# Substitutions in a minibinder against a Vibrio transpeptidase-transglycosylase

The target is a multimodular transpeptidase-transglycosylase from Vibrio, possibly a single domain of it.

Target sequence: MPEQAAWLATYAMKMVVNEGSGRYLKANYSPYALAGKTGTSNDGRDSWFVGVDGREVVTLWVGRDDNKAAHLTGSSGALRVYADYLGKREPEVLSLPWPKGIRTLGYRQNSDGSLSIDCSSQYKLPVWDDSGELLKRCEEQAKPWFKKIFTLVSP

Starting binder sequence: MSKEEKEFLKKFYESVLKKDGEVEVRFTFGNERYLMIVIRSKDPKEKLELMFEQMKILKEFISSLK

The two are predicted to dock like this:
């Protein structure tokens, strides 16, 4: 797996913890930049969570004592067990080096759900821009028209 | 341990033994029927690959329960 793909996948899993179904962890553990993924079985029988910090990968599964539907979600079952575990063992910060070609650029969501680069957007995402073409486009769009005209007429 | 739990652990150990890095595995079964597996690694790429592999193995384990 390319380093850029691994970094982006880790970023997405950090968003699960900070913004998504794993946000239960945010109140107590946000400085550690945790990554993870929640899950439930289709009928609520099982709850699972995989959590990552700077030290460990922890995989958790929780079910009911009577092996019946538990009506659990990842955020109400296995995630709670992970949070209790972290309370007894201080986590380490999950830090990944910033790889070449990953840039933070503005984006918008199109009507079909796809994403487009929108350099004026306040909503930013890391993107894999290996050639720097996307960054160049954003820098050209940011130039005032008078600076662009000045450049064209200068020696 | 149940037969399903033994088979799950066997598959898990087989997948982990292929790693060259330092790995620590803990198993905990509690009153709430939970399993906790802890793998220590300092390599962020290795941890990500382990996370996806463990998610796959765990989904198979859950499917084996009735």
């Amino acid at each position: 797996m390319p380093e850029q793909a691994a970094w982006l996948a880790t970023y997405a899993m950090k968003m699960v913890v900070n913004e998504g179904s794993g946000r239960y962890l945010k109140a107590n553990y946000s400085p550690y930049a945790l990554a993870g993924k929640t899950g439930t079985s289709n009928d609520g029988r099982d709850s699972w969570f995989v959590g990552v910090d700077g030290r460990e990968v922890v995989t958790l599964w929780v079910g009911r004592d009577d092996n019946k539907a538990a009506h659990l979600t990842g955020s109400s079952g296995a995630l709670r067990v992970y949070a209790d575990y972290l309370g007894k063992r201080e986590p380490e910060v999950l830090s990944l080096p910033w790889p070449k070609g990953i840039r933070t650029l503005g984006y918008r969501q199109n009507s079909d759900g796809s994403l487009s680069i929108d350099c004026s957007s306040q909503y930013k995402l890391p993107v894999w821009d290996d050639s720097g073409e996307l960054l160049k486009r954003c820098e050209e769009q940011a130039k005032p028209w008078f600076k662009k005209i000045f450049t064209l007429v200068s020696p | 341990m149940s037969k399903e739990e033994k088979e799950f652990l066997k598959k898990f150990y087989e997948s982990v033994l292929k790693k060259d890095g330092e790995v620590e595995v803990r198993f905990t079964f509690g009153n709430e029927r939970y399993l906790m597996i802890v793998i220590r690694s300092k390599d962020p790429k290795e941890k990500l690959e382990l996370m996806f592999e463990q998610m796959k193995i765990l989904k198979e384990f859950i499917s084996s329960l009735k």

All structures and effects described here are computed predictions, with no experimental confirmation.

## P44F

The starting binder is the first reference. Its Pro44, in the second helix, rests against target Leu96. The P44F mutant shows no predicted gain or loss, so proline stays.

The ring reaches target Thr10 and Leu94 as well as Leu96, but contacts elsewhere with target Ala9, Val52 and Trp61 drop away, which may offset the added packing.

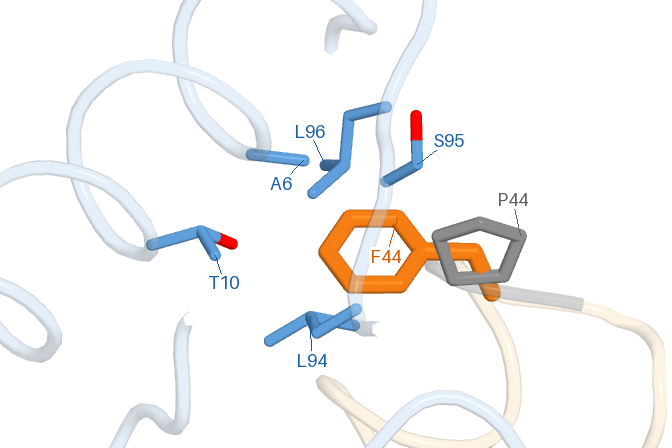
P44F, with the old side chain in gray, the new one in orange and target residues, including Thr10, Leu94 and Leu96, in blue. Only one of the repeated predictions is pictured each time, with dashes for its possible hydrogen bonds; the text goes by what most predictions agree on, which may be fewer bonds.

## N31Q

Binder Asn31 lies in a loop and only grazes target Asp65. N31Q is predicted to be a wash and is not kept.

Glutamine finds no lasting partner, so lengthening this amide side chain seems to add nothing.

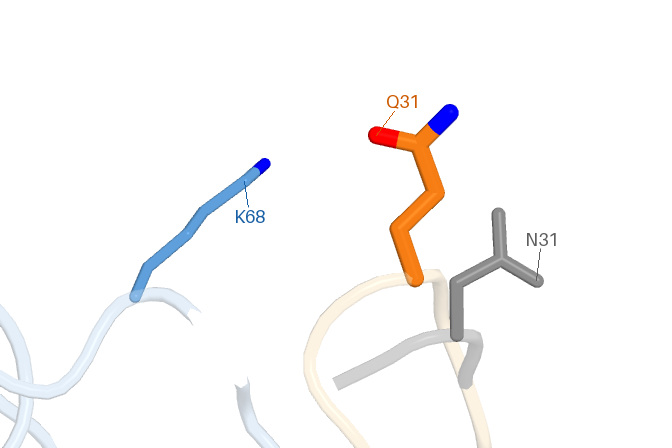
N31Q, shown with target Lys68.

## R40S

Arg40, on the binder's second strand, forms a salt bridge with target Glu56. Predicted affinity is maintained after R40S, and the reference is unchanged.

Serine hardly reaches target Arg55 or Glu56, and binder Ser41 loses its backbone hydrogen bond to target Arg55. The salt bridge appears dispensable, perhaps because water competes well for these charges.

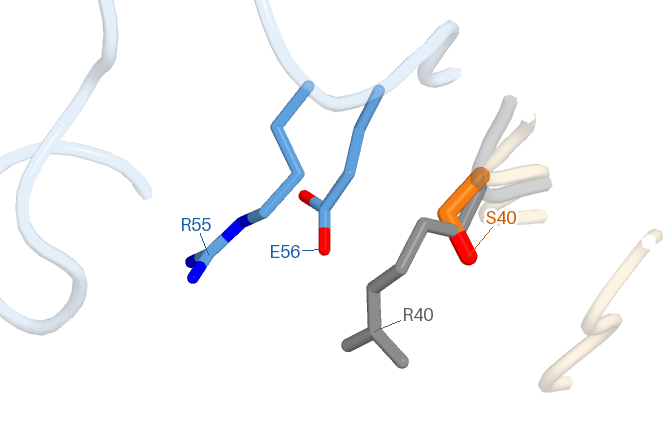
R40S, shown with target Arg55 and Glu56.

## K66R

Lys66, the binder's C-terminal residue, brushes target Asn67. K66R gives a tighter predicted binder and becomes the new reference.

Arginine forms a salt bridge with target Asp46. Its broad guanidinium group suits a carboxylate, which probably explains the gain, even though binder Arg26 now sits near the similarly charged target Lys88.

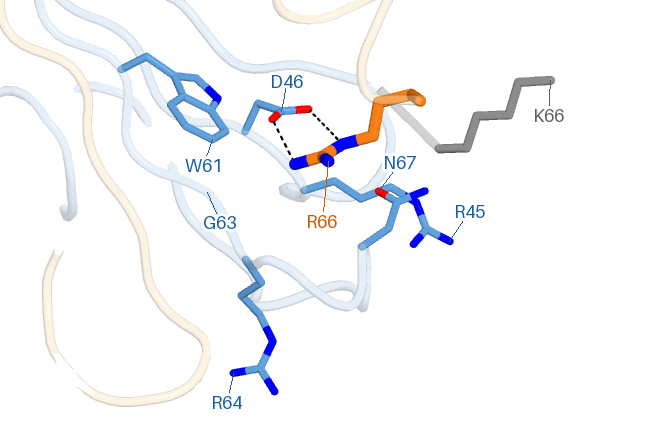
K66R, shown with target Arg45, Asp46 and Asn67.

## I37E/Q54Y/I62L

Binder Ile37, on the second strand, pairs through its backbone with target Thr59. In the binder's second helix, Gln54 hydrogen-bonds to that same threonine, and Ile62 contacts target Asp46 and Trp61. The binder with I37E/Q54Y/I62L is predicted to underperform the reference by a wide margin and is discarded.

It cannot be placed reliably on the target, so there are no new contacts to read. A charge on the pairing strand or a bulky ring at position 54 could be responsible, but the substitutions cannot be separated.

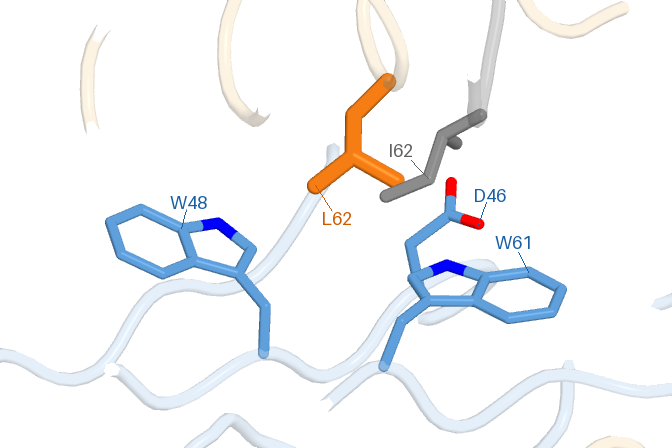
I62L, shown with target Asp46, Trp48 and Trp61.

## Y34F/M36N/L50F

On the binder's second strand, Tyr34 lies against target Val62 and Val81, and Met36 against target Val58, Leu60 and Tyr85. Binder Leu50, in the second helix, has no consistent target contact. The Y34F/M36N/L50F mutant is one to drop, with far worse predicted binding.

No dependable binding arrangement emerges. Polar asparagine facing a hydrophobic patch is a plausible cause, though the other two substitutions may contribute.

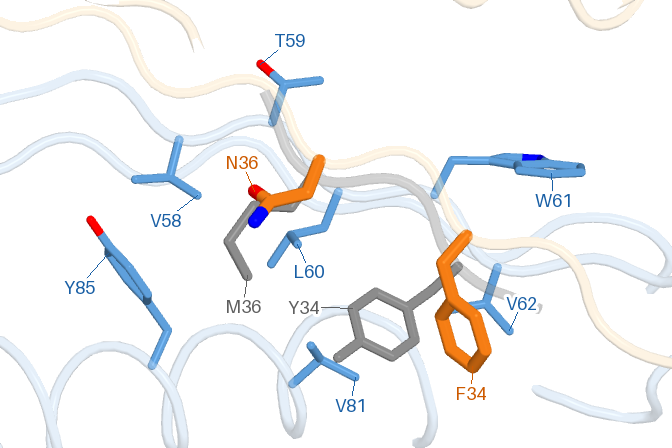
M36N and Y34F, shown with target Val58, Leu60, Val62, Val81 and Tyr85.

## K42E/K47R/L58P

Binder loop residue Lys42 forms a salt bridge with target Glu92. In the binder's second helix, Lys47 touches target Val52 and Val57, and Leu58 touches target Trp48 and Trp61. K42E/K47R/L58P is a predicted setback and is not carried forward.

In the mutant, Glu42 loses the salt bridge, Arg47 hydrogen-bonds to the backbone of target Gly54, and Pro58 meets target Trp48 and Thr59 but not Trp61. Lost contacts and proline's tendency to disrupt helices may outweigh the new bond.

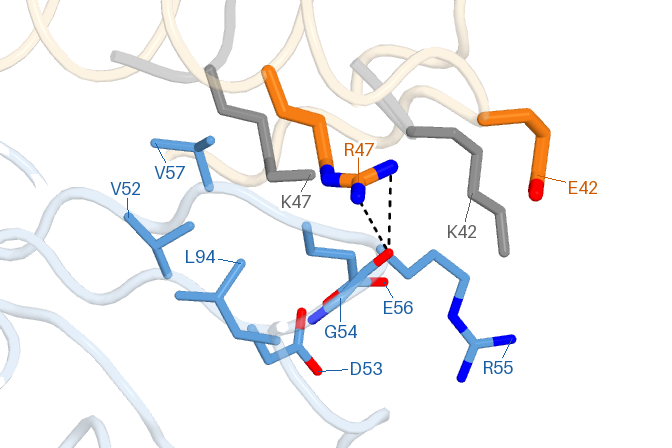
K47R and K42E, shown with target Val52, Gly54, Arg55 and Val57.

## N31K/E32Y/I39S

In the current reference, binder Asn31 and Ile39 make backbone hydrogen bonds with target Asp65 and Val57, respectively. Binder Glu32, early in the second strand, only skims target Gly63 and Arg64. Predicted affinity increases greatly after N31K/E32Y/I39S, and this mutant, which retains K66R, becomes the reference.

Binder Tyr32 settles against target Val62, Arg64 and Leu72, while Lys31 and Ser39 preserve the backbone bonds, although the lysine nears positively charged target Arg64. In the binder's first helix, Tyr13 gains contacts with target Asp84 and Tyr85. Wider aromatic packing may explain the gain, but no single substitution can be credited.

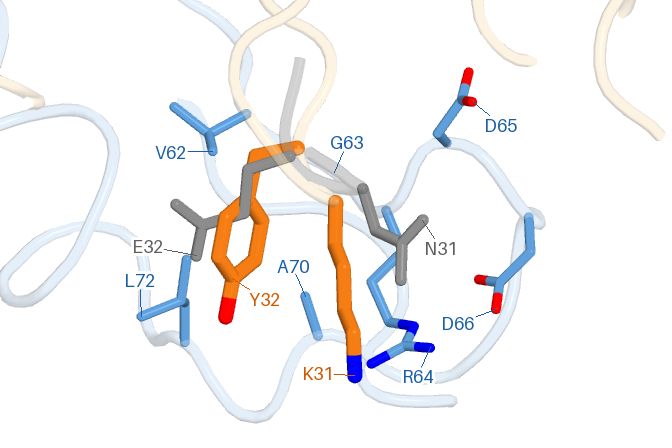
E32Y and N31K, shown with target Val62, Arg64, Asp65 and Leu72.

## Q54E

Binder Gln54 hydrogen-bonds to the backbone of target Val57 and to both backbone and side chain of target Thr59. Q54E is modelled to bind about as tightly as the reference, so glutamine stays.

Glutamate still touches both residues and keeps the bonds to target Thr59, losing the one to Val57. Its similar shape seems sufficient despite the charge.

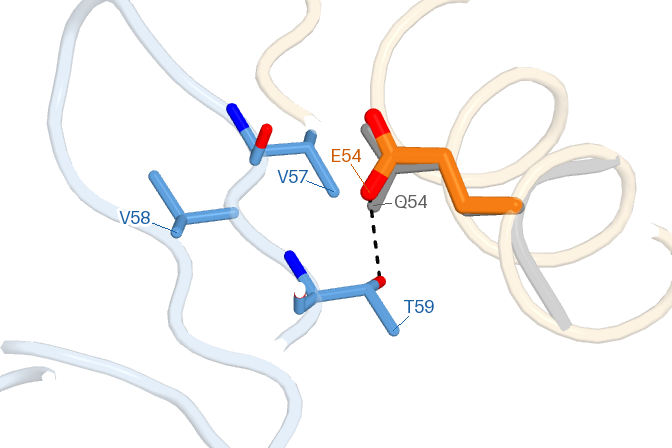
Q54E, shown with target Val57, Val58 and Thr59.

## Y13I/M36F/L48M

Binder Tyr13 lies along target Val81, Asp84, Tyr85 and Lys88, hydrogen-bonding to the first two. Binder Met36 covers target Val58, Leu60 and Tyr85, and Leu48, in the second helix, touches target Ala6. The binder with Y13I/M36F/L48M matches the reference in the prediction and is not adopted.

Its Ile13 loses the hydrogen bonds but still contacts target Asp84, Tyr85 and Lys88. Its Phe36 meets target Leu60, Val81 and Tyr85, and its Met48 adds target Met1 and Val52. These sites seem to accept other hydrophobic side chains, although gains and losses may cancel.

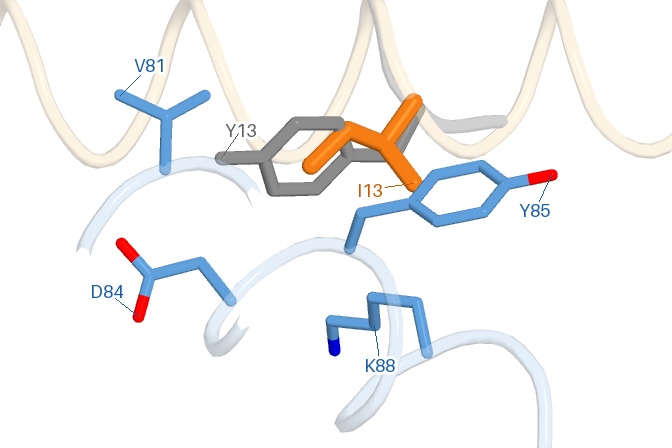
Y13I, shown with target Val81, Asp84, Tyr85 and Lys88.

## Y13M/Y34H/I62S

Binder Tyr13 spans the target helix from Val81 to Lys88, binder Tyr34 touches target Val62 and Val81, and binder Ile62 touches target Asp46 and Trp61. The Y13M/Y34H/I62S mutant is predicted to bind far worse and is dropped.

Its Met13 keeps only target Tyr85 and Lys88, its His34 keeps only target Val62, and its Ser62 scarcely reaches either former partner. Thinner packing at all three sites is the likely cause.

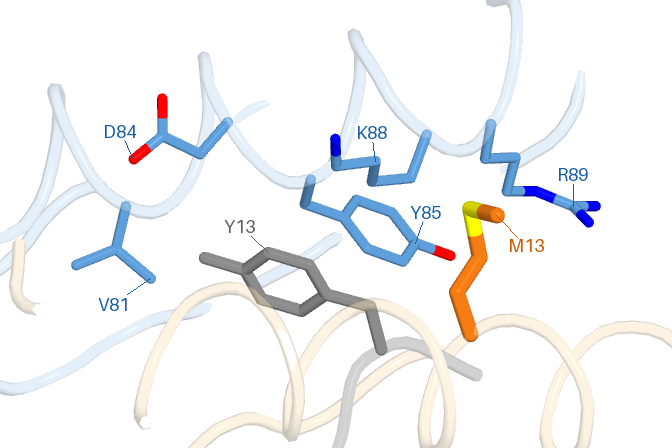
Y13M, shown with target Val81, Asp84, Tyr85 and Lys88.

## V16I

Val16, in the binder's first helix, leans on target Tyr85. V16I is expected to be a wash, and valine is retained.

Isoleucine, though larger, makes only glancing contact with that ring, suggesting that this contact contributes little.

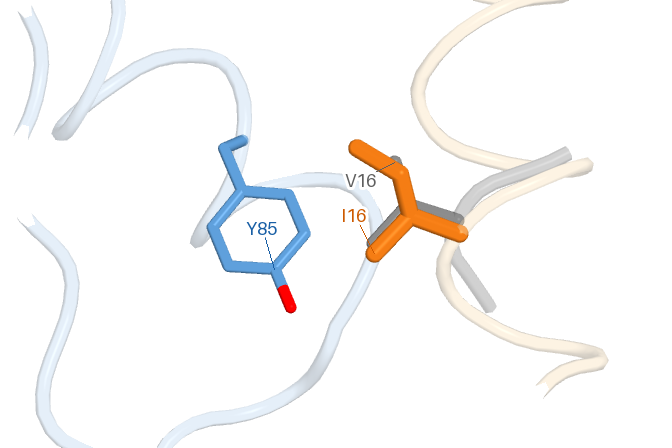
V16I, shown with target Tyr85.

## V38N

Val38, on the binder's second strand, sits against target Glu56 and Val58. Computed affinity decreases after V38N, so the reference stands.

Asparagine keeps both contacts and adds hydrogen bonds to target Glu56 and Tyr85, but binder Tyr13 loses its hold on target Asp84 and Tyr85. The new bonds probably fail to repay that loss and the cost of stripping water from an amide.

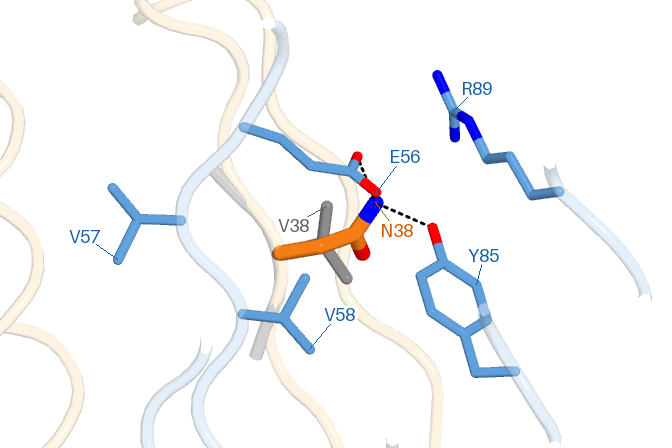
V38N, shown with target Glu56, Val58 and Tyr85.

## R33Q/V38K/K47M

Binder Arg33, on the second strand, touches target Trp61, pairs with the backbone of target Gly63 and forms a salt bridge with target Asp65. Binder Val38 contacts target Glu56 and Val58, and binder Lys47 contacts target Gly54, Arg55 and Val57. R33Q/V38K/K47M yields a looser predicted binder and is set aside.

Its Gln33 loses the salt bridge, its Lys38 trades target Glu56 for Tyr85, and its Met47 meets target Val52, Val57 and Leu94. As with V38N, binder Tyr13 loses target Asp84 and Tyr85, which casts suspicion on position 38 without isolating it.

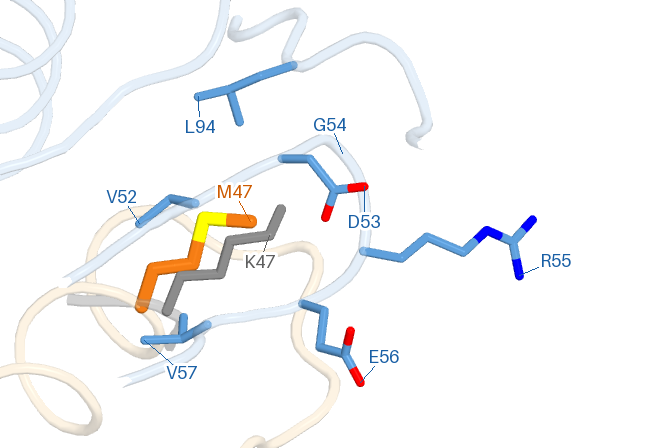
K47M, shown with target Val52, Gly54, Val57 and Leu94.

## I62V

Binder Ile62 lies against target Asp46 and Trp61. The binder with I62V is predicted to match the reference, and isoleucine stays.

Valine touches only the tryptophan, and binder Tyr13 loses its hydrogen bond to target Asp84. A smaller branched side chain appears adequate, and that bond alone seems to matter little.

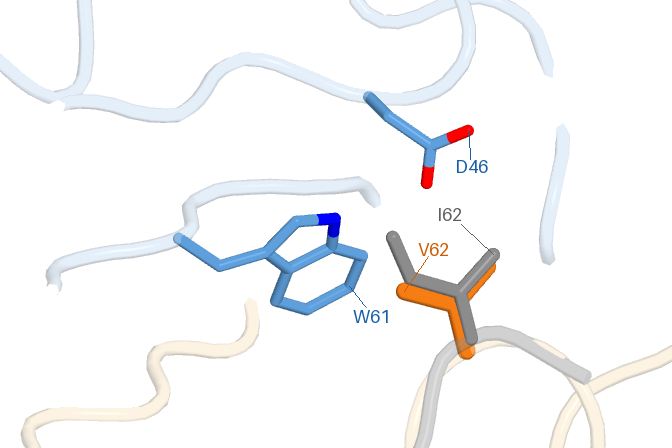
I62V, shown with target Asp46 and Trp61.

## Y32F/L35K/I62F

Binder Tyr32 contacts target Val62, Arg64 and Leu72. Binder Leu35, on the same strand, touches target Trp61 and pairs with its backbone, while binder Ile62 meets target Asp46 and Trp61. The Y32F/L35K/I62F mutant is rejected, with much weaker predicted binding.

Its Phe32 retains only target Arg64, whereas its Lys35 and Phe62 keep their partners, so the contacts only partly explain so large a drop. Reduced packing at position 32 and a new charge beside target Trp61 may both contribute.

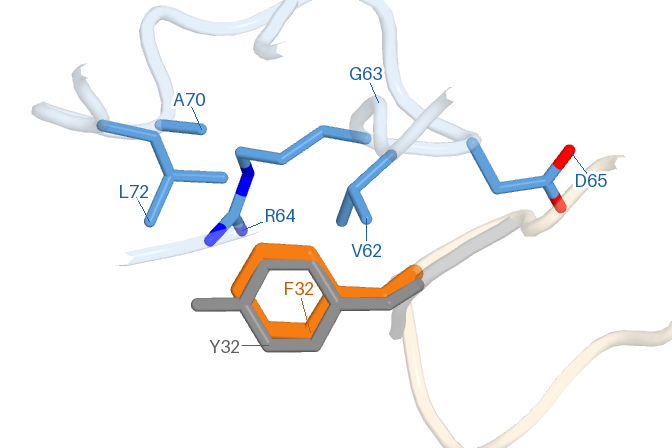
Y32F, shown with target Val62, Arg64 and Leu72.

## The resulting binder

The best design combines K66R with N31K/E32Y/I39S and is predicted to bind far better than the starting binder, with a confidently modelled interface.

Final sequence: MSKEEKEFLKKFYESVLKKDGEVEVRFTFGKYRYLMIVSRSKDPKEKLELMFEQMKILKEFISSLR

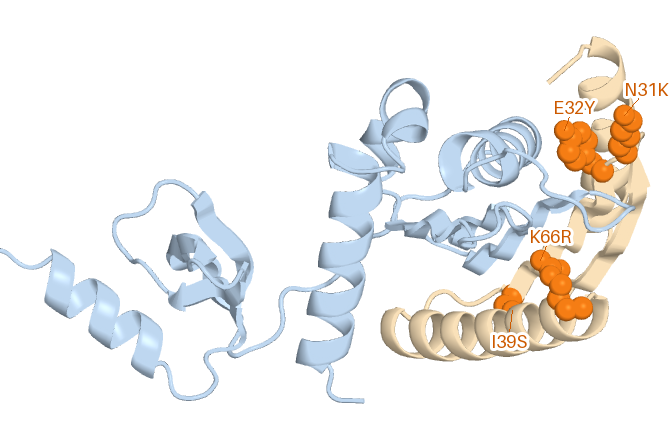
The whole final complex, with the target in pale blue, the binder in pale orange and side chains that differ from the start as orange spheres.

## What the predictions favor

The predictions favor a binder whose residues 31 to 41 pair backbone to backbone along target Arg55 to Asp65, supported by hydrophobic packing. On the binder, this means aromatic Tyr32 and Tyr34 near target Val62, nonpolar residues at 35 and 36, valine at 38, and a side chain at 13 that stays against target Asp84 and Tyr85. The binder's second helix covers target Trp48 and Trp61 with Leu58, helped by isoleucine or valine at 62, and offers glutamine or glutamate at 54 to target Thr59. Arginine at 66, paired with target Asp46, is the only gain traced to a single substitution, while the salt bridge at 40 appears optional.

The clearest thing to avoid is asparagine at binder position 38, despite its extra hydrogen bonds. With less certainty, since they come from combined substitutions, the predictions also disfavor polar or charged replacements at binder positions 34 to 38, proline within the second helix, and serine at 62.